A tryptophan flanked in sequence by a cysteine and an arginine marks this site on an exported protein from Betaproteobacteria. The binder is an 83-residue minibinder. All structures and outcomes here are computer predictions, not measurements, and real binding may differ.

Target sequence: MRRRFRTAAAVWAAGLSAAAAEPLPQLDLPRTTLTLNGQAAEVQMAADETSQQIGLMYRRRMPANEGMLFVFDQTAVQCLWMRHTPLPLTAAFIREDGRIASLHDMVPYSTRIHCSPEPVRYALEMNRGWFAGHGIGVGHLVRGLPVFR

Starting binder: DDDDIDLTGVTQEEYNFAVDLTKKKFNEFIKKYDIKLTQSPYIIFRKFFPFMLEVLKDKGLSNSLVAAIVKIVVEEKIKEYKQ

A model of the two together, with the target as the first chain:
């Protein structure tokens, strides 16, 4: 191969840095089943800082009863946003006792910050309309949450 | 997107004071906790936000408004660092 072609191949790999800088959607996180108002939700668990930072970013499709459970390492006021997130979502902030503290409809791609009104241990993101469509609201108990301690 | 801030119940003067105080406290925070500005803005936000929740408690600001202020300040400070 000519030297310029190898240089083009090197530029090609270096040029990939800009295109490859976009993270891929997280598809391989551990899964579990939650139950809310008798309805099963199949969720990926984001239990570390890196998985929580990515969340559902870049995810273009999600089955109606699937979502993501954020498992925070401590109970605190927590915040979510929709940066790089194309799916319309509703987030439930969930207290350590497993009850929903608040629900937030979130706009795709928006950097508007949605924070829990009180300390929470979990957040659950589902497709928008999922909670309301199953009669799930503030104060409702979420079953199947991973319990630490 | 900066226009999505909910200032209900907060005067412009109170908002401006909170922003200015947050900028001042950021320098103190990064020294106190040895924060590296090469970390992602998200990681810095997650550490600085609880600090400012305590600083601004009892100022009549919602958690989301404090978060919005912290986000603006963190983004500004990181941008200044990168020139």
């Amino acid at each position: 191969m000519r030297r310029r072609f190898r240089t083009a191949a090197a530029v090609w790999a270096a040029g990939l840095s800009a295109a490859a800088a976009e993270p891929l959607p997280q598809l391989d996180l551990p899964r579990t089943t939650l139950t809310l108002n008798g309805q099963a939700a199949e969720v990926q668990m984001a239990a570390d800082e890196t998985s929580q930072q990515i969340g559902l970013m870049y995810r273009r499709r999600m089955p109606a009863n699937e979502g993501m459970l954020f498992v925070f390492d401590q109970t605190a006021v927590q915040c979510l946003w929709m940066r790089h997130t194309p799916l319309p979502l509703t987030a439930a902030f969930i207290r350590e006792d497993g009850r929903i503290a608040s629900l937030h409809d979130m706009v795709p791609y928006s950097t508007r910050i949605h924070c829990s009104p009180e300390p929470v241990r979990y957040a659950l993101e589902m497709n928008r309309g999922w909670f309301a469509g199953h009669g799930i609201g503030v104060g409702h108990l979420v079953r199947g949450l991973p319990v630490f301690r | 997107d900066d226009d999505d801030i909910d200032l209900t119940g907060v005067t412009q003067e109170e908002y401006n004071f909170a922003v200015d105080l947050t900028k001042k406290k950021f320098n103190e925070f990064i020294k106190k906790y040895d924060i590296k500005l090469t970390q992602s803005p998200y990681i810095i936000f997650r550490k600085f936000f609880p600090f400012m929740l305590e600083v601004l408690k009892d100022k009549g600001l919602s958690n989301s408004l404090v978060a919005a202020i912290v986000k603006i300040v963190v983004e500004e400070k990181i941008k200044e660092y990168k020139q």

The binder initially meets the target mainly through helices 2 and 3. Each step makes substitutions in the current lead, the best binder so far, and is judged against it.

## Step 1

Do glutamate in place of Asp6, methionine in place of Phe45, proline in place of Ala67 and tyrosine in place of Glu75 leave binding unchanged? No, predicted binding falls sharply, and no reliable complex emerges. Of these, only Ala67 rests firmly on the target, at Ile113. Proline may disrupt helix 3, though any of the four could contribute.

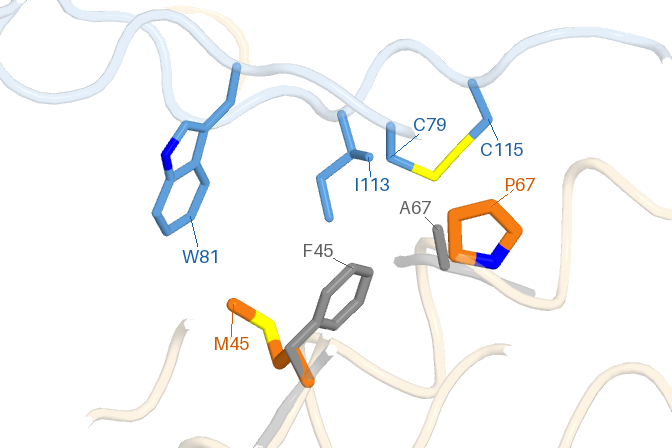
Pro67 and Met45 overlaid on the earlier pose near target Trp81 and Ile113, with old side chains gray, new ones orange and target residues blue. Each close-up shows one of several predicted models, with close polar atoms joined by dashes; the text goes by what most predictions agree on, which may be fewer bonds.

## Step 2

Asparagine in place of Asp6, isoleucine in place of Ser40, threonine in place of Arg46 and proline in place of Phe49 would impair recognition. True? True, severely: the prediction finds no settled pose. Arg46 originally hydrogen-bonds to target Gln52, while Phe49 covers target Val77, Cys79 and Cys115. Exchanging that ring for a helix-breaking residue is a plausible cause.

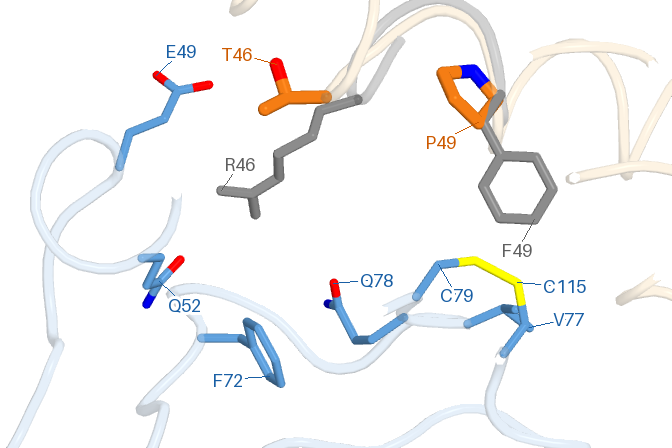
Pro49 and Thr46 overlaid on the earlier pose, with target Gln52, Val77 and Cys79.

## Step 3

Is complex formation favoured or disfavoured by tyrosine in place of Phe45 and tyrosine in place of Asn63? Strongly disfavoured in the model, which cannot place the binder confidently. Phe45 has no stable target contact, but Asn63 touches the target's Val77 and hydrogen-bonds to its Ser116 backbone, a role a bulky ring probably cannot fill.

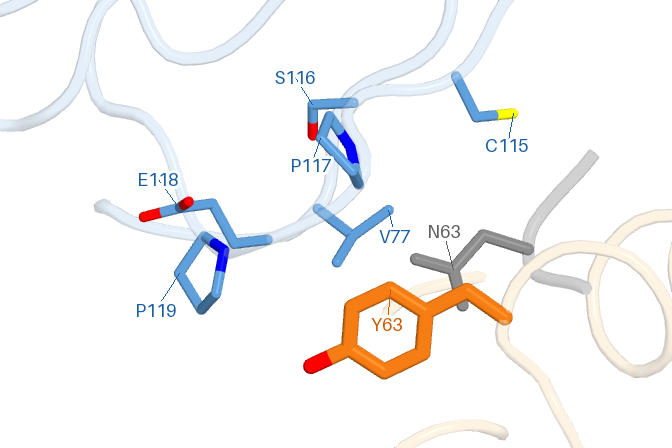
Tyr63 with target Val77, Ser116 and Pro117.

## Step 4

Does glutamate in place of Ser64 leave binding unchanged? No, predicted binding goes up. Glutamate keeps serine's hydrogen bond to the target's Cys115 backbone, and its longer side chain also lies against His114 and Cys115, which likely explains the gain. Binder Asn63 now meets Cys115 too. This variant becomes the current lead.

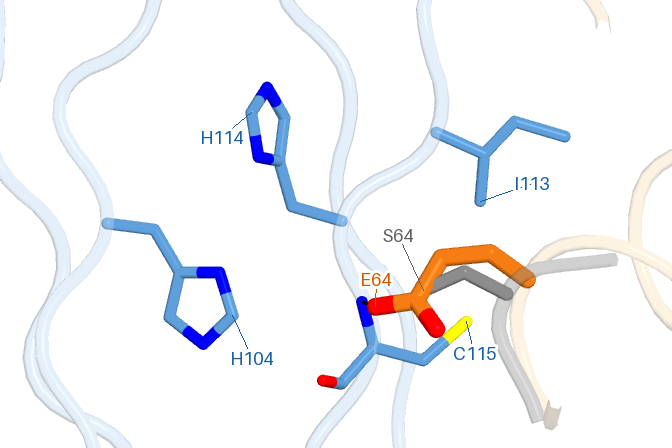
Glu64 with target His114 and Cys115.

## Step 5

Asparagine in place of Asp34, glycine in place of Met52, glycine in place of Ala67 and asparagine in place of Ala68 would impair recognition. True? Not true; recognition is predicted to improve, and all four are carried forward.

Ala68 only grazes target Ile113, whereas Asn68 rests against it and hydrogen-bonds to its backbone. Gly67 touches Ile113 more lightly than alanine, and positions 34 and 52 make no lasting target contact. The binder shifts: its Phe45 reaches target Cys79 and Ile113, its Asn63 and Glu64 leave Cys115, and Glu64 forms a salt bridge with target Arg112. No single substitution can be credited.

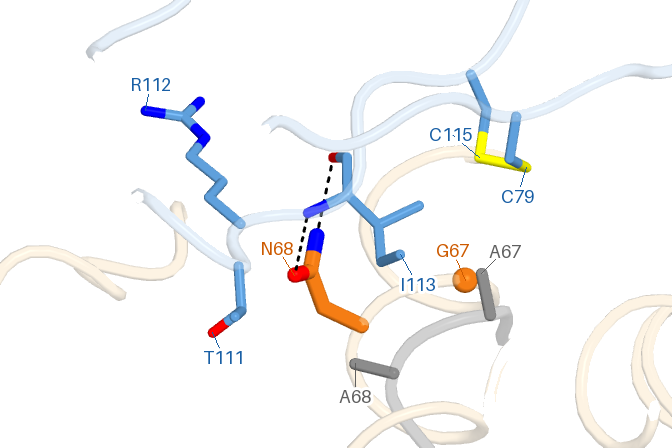
Gly67 and Asn68 with target Ile113 and Cys115.

## Step 6

Is complex formation favoured or disfavoured by tyrosine in place of Gly67? Heavily disfavoured, with no dependable pose predicted. Glycine just brushes the target's Ile113 and Cys115, so the helix probably passes too close to admit a ring.

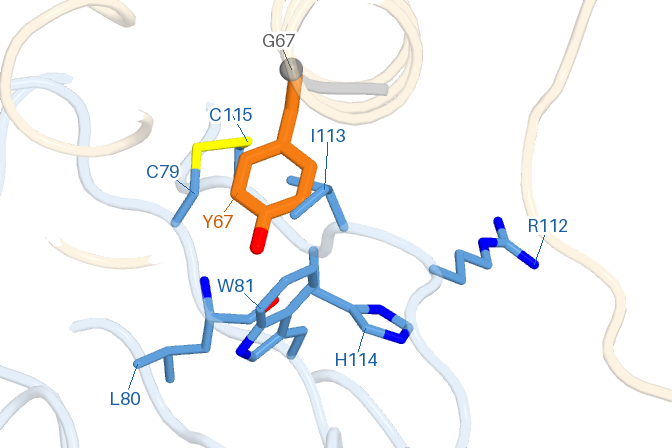
Tyr67 overlaid on the earlier pose, with target Cys79, Ile113 and Cys115.

## Step 7

Do asparagine in place of Tyr42 and arginine in place of Glu64 leave binding unchanged? No, predicted binding drops steeply and the pose becomes uncertain. The tyrosine ring that lies on target Gln52 and Gln53 is gone, and a positive charge replaces the partner of target Arg112. Either could be responsible.

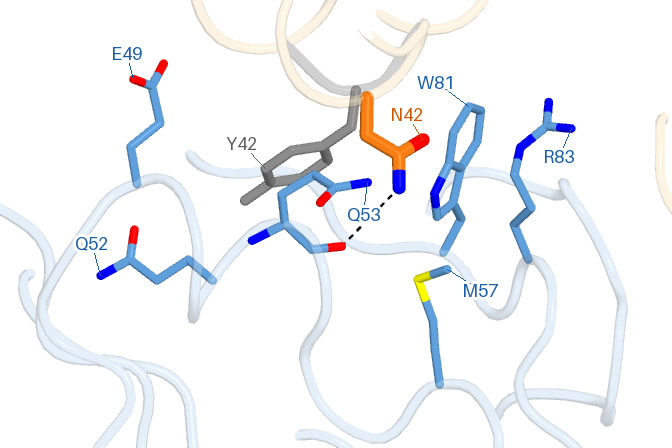
Asn42 with target Gln52, Gln53 and Trp81.

## Step 8

Arginine in place of Lys71 and aspartate in place of Glu75 would impair recognition. True? Not true; modelled recognition improves, and both join the current lead.

Like lysine, Arg71 contacts the target's Ile113 and Thr111 and hydrogen-bonds to the Thr111 backbone. It gives up Trp81 and a further hydrogen bond to Thr111, and settles against target Arg83. Asp75 retains glutamate's salt bridge to Arg83, perhaps offsetting the repulsion between the arginines. Meanwhile, binder Tyr42 reaches Trp81, and Glu64 regains its bond to the target's Cys115 backbone.

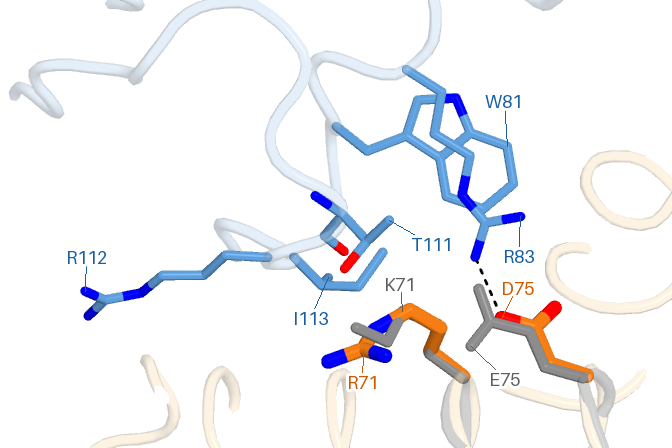
Arg71 and Asp75 with target Arg83, Thr111 and Ile113.

## Step 9

Is complex formation favoured or disfavoured by leucine in place of Asp2, arginine in place of Gly67, lysine in place of Asn68 and glutamate in place of Arg71? Greatly disfavoured; no convincing complex is predicted. Position 67 again becomes bulky, and both residues that hydrogen-bond to the target backbone at Thr111 and Ile113 are replaced, so several causes are possible.

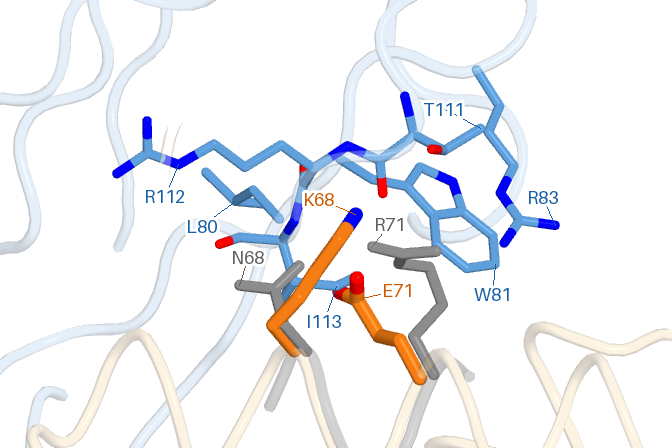
Glu71 and Lys68 overlaid on the earlier pose, with target Arg83, Thr111 and Ile113.

## Step 10

Does glutamine in place of Arg46 leave binding unchanged? Yes, predicted binding is about the same, and the current lead stays. Arginine's salt bridge with target Glu49 gives way to a faint touch on Cys79, suggesting that this charge pair adds little.

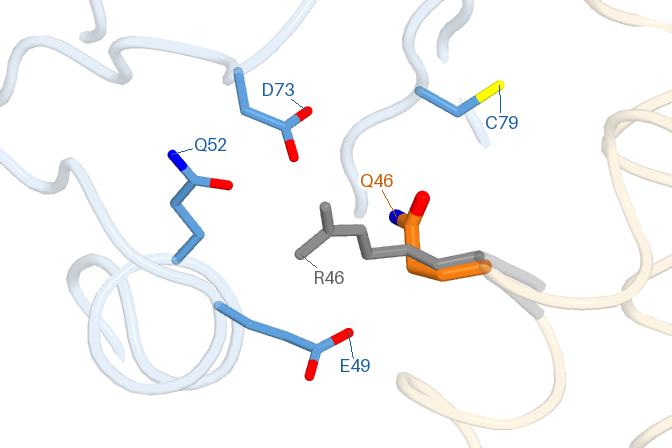
Gln46 with target Glu49 and Cys79.

## Step 11

Leucine in place of Ser40, leucine in place of Tyr42, glutamine in place of Arg71 and isoleucine in place of Asp75 would impair recognition. True? True, predicted recognition suffers badly. Leu40 loses the hydrogen bond to target Gln53, and Leu42 keeps Gln53 but loses Gln52 and Trp81. Gln71 lies on target Trp81 and Ile113 without bonding to Thr111, while Ile75 cannot pair with Arg83. The binder shifts, probably reflecting these combined losses.

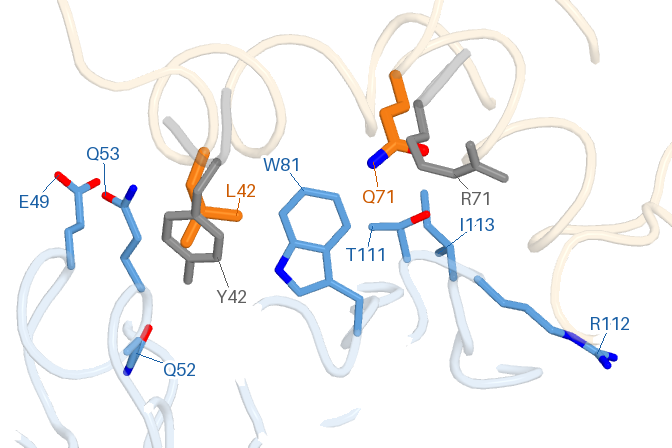
Gln71 and Leu42 with target Gln53, Trp81 and Ile113.

## Step 12

Is complex formation favoured or disfavoured by phenylalanine in place of Leu53 and glycine in place of Asn68? Disfavoured, according to the model. Though larger than leucine, Phe53 scarcely reaches target Val77, and Gly68 loses asparagine's hydrogen bond and most of its contact with target Ile113. Binder Glu64 also parts from target Arg112. The two effects cannot be separated.

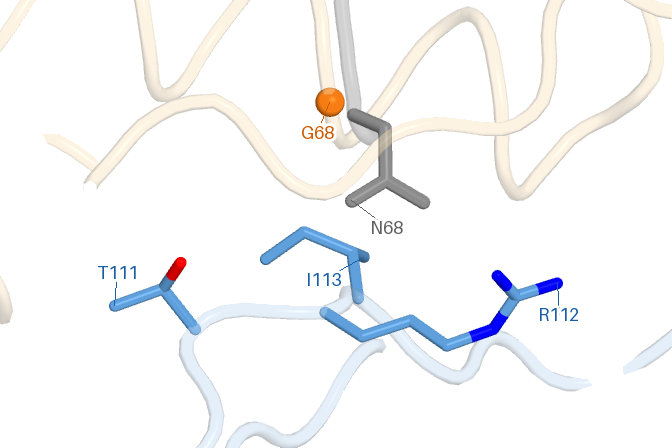
Gly68 with target Thr111, Arg112 and Ile113.

## Step 13

Does glutamate in place of Arg71 leave binding unchanged? No, predicted binding goes far down. Glutamate turns the like-charge encounter with target Arg83 into a salt bridge, but forfeits the packing on Thr111 and Ile113 and the Thr111 backbone bond. Binder Glu64 also loses its salt bridge. Reach and hydrogen-bond donation apparently matter more here than matching the nearby charge.

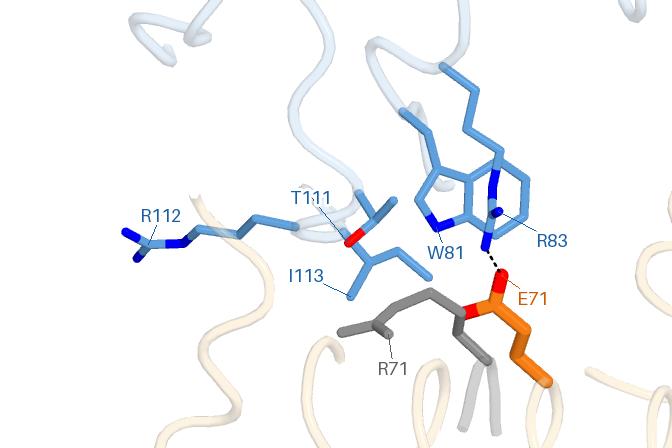
Glu71 with target Arg83, Thr111 and Ile113.

## Step 14

Phenylalanine in place of Asn63, valine in place of Gly67, serine in place of Arg71 and glutamate in place of Asp75 would impair recognition. True? True, drastically, with no trustworthy pose computed. Phenylalanine's ring cannot reproduce Asn63's bonds to the target's Ser116 and Pro117 backbone, valine may crowd Ile113, and serine is probably too short for Thr111. Glu75, which pairs with target Arg83 in earlier designs, is the least likely cause.

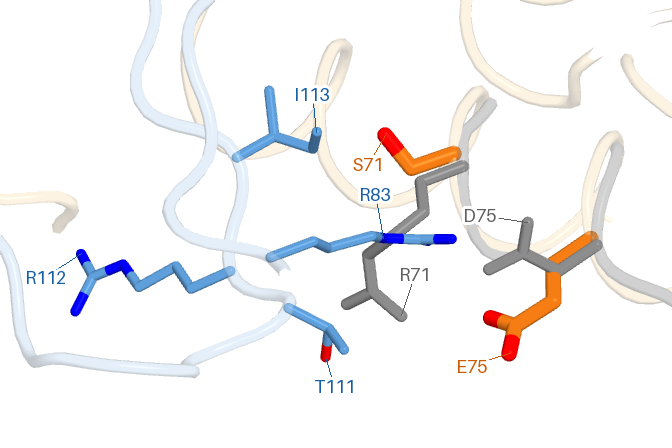
Ser71 and Glu75 overlaid on the earlier pose, with target Arg83 and Thr111.

## Step 15

Is complex formation favoured or disfavoured by tryptophan in place of Asp2 and serine in place of Asp75? Markedly disfavoured in the prediction. Neither residue at position 2 holds onto the target, so suspicion falls on Ser75, which loses the salt bridge to target Arg83. Binder Tyr42 also slips off target Trp81.

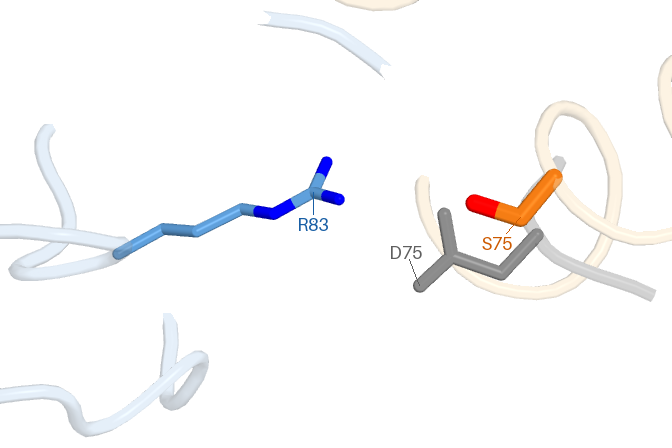
Ser75 with target Arg83.

## Step 16

Do tyrosine in place of Phe45, histidine in place of Arg46, isoleucine in place of Phe49 and isoleucine in place of Asn63 leave binding unchanged? No, modelled binding is much weaker. Tyr45 swaps target Cys79 for Trp81, His46 loses the bridge to target Glu49, and Ile49 keeps Cys79 but loses Val77. Ile63 touches target Val77 and Pro117 without asparagine's backbone bonds. Given step 10, the lost bridge seems the smallest problem.

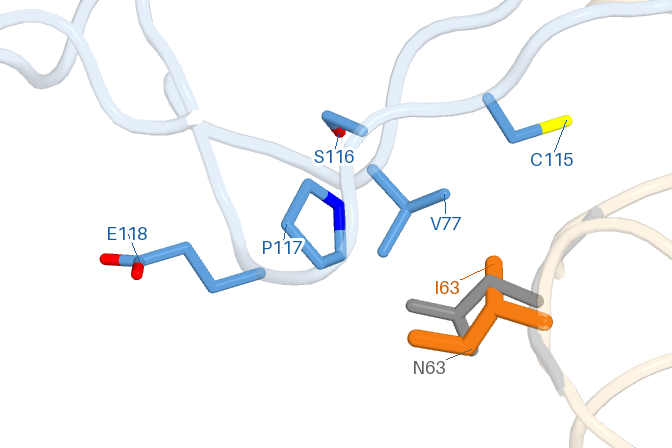
Ile63 with target Val77, Ser116 and Pro117.

## Step 17

Leucine in place of Glu64 would impair recognition. True? True, the predicted loss is large. Leucine only skims target Ile113 and His114, losing the Arg112 salt bridge and the Cys115 backbone bond. Since uncharged serine also holds a pose and makes that bond, polarity probably matters alongside charge.

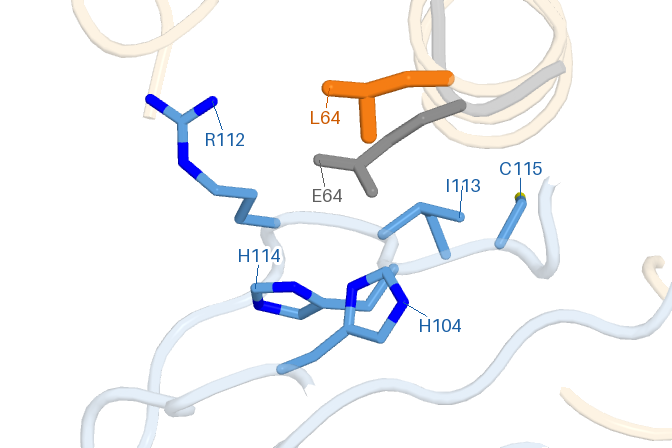
Leu64 with target Arg112, His114 and Cys115.

## Step 18

Is complex formation favoured or disfavoured by serine in place of Asp4, isoleucine in place of Asn63, leucine in place of Arg71 and serine in place of Asp75? Strongly disfavoured, the model predicts. Ser4 loosens contact with target Arg112, and Ser75 loses Arg83. Ile63 meets target Cys115 and Leu71 lies on Trp81, Thr111 and Ile113, but their backbone hydrogen bonds vanish. Nonpolar contact seems a poor exchange for these polar links.

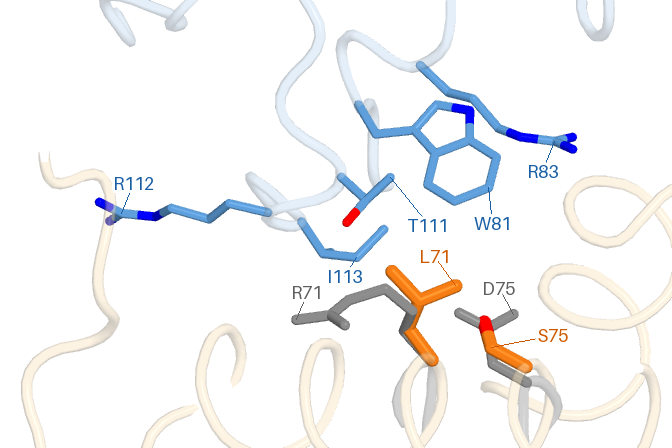
Leu71 and Ser75 with target Trp81, Arg83 and Thr111.

## What the target wants

The best design combines steps 4, 5 and 8. Its interface is confidently modelled, and its predicted binding is far better than at the start.

Final binder: DDDDIDLTGVTQEEYNFAVDLTKKKFNEFIKKYNIKLTQSPYIIFRKFFPFGLEVLKDKGLSNELVGNIVRIVVDEKIKEYKQ

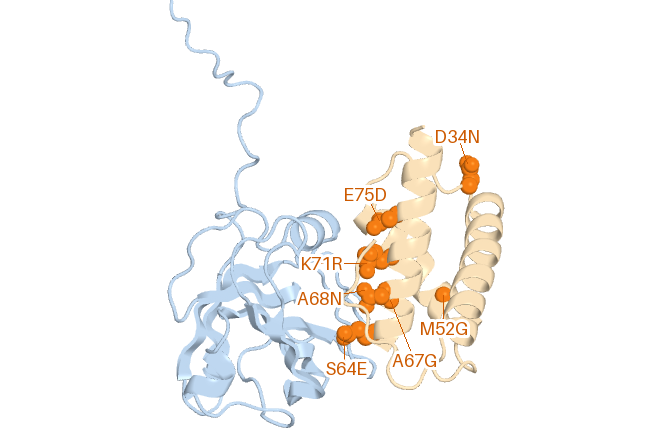
The final complex, target pale blue and binder pale orange, with side chains that differ from the start as orange spheres.

The predictions favour a helix 3 that hydrogen-bonds along the target backbone from Thr111 to Pro117, using asparagine at binder positions 63 and 68, glutamate at 64 and a long, positive side chain at 71. Glu64 also pairs with target Arg112, and an acid at 75 with Arg83. Position 67 is best kept tiny.

On helix 2, they favour keeping aromatic Tyr42 against target Gln52, Gln53 and Trp81, and hydrophobic Phe45, Phe49 and Leu53 over target Val77, Cys79 and Ile113, though none is tested alone. Position 46 accepts arginine or glutamine.

Single substitutions argue most clearly against bulk at 67, a hydrophobic residue at 64 and an acid at 71. Combined substitutions also warn against helix prolines, replacing Asn63 with a ring or hydrophobic side chain, and removing the acid at 75.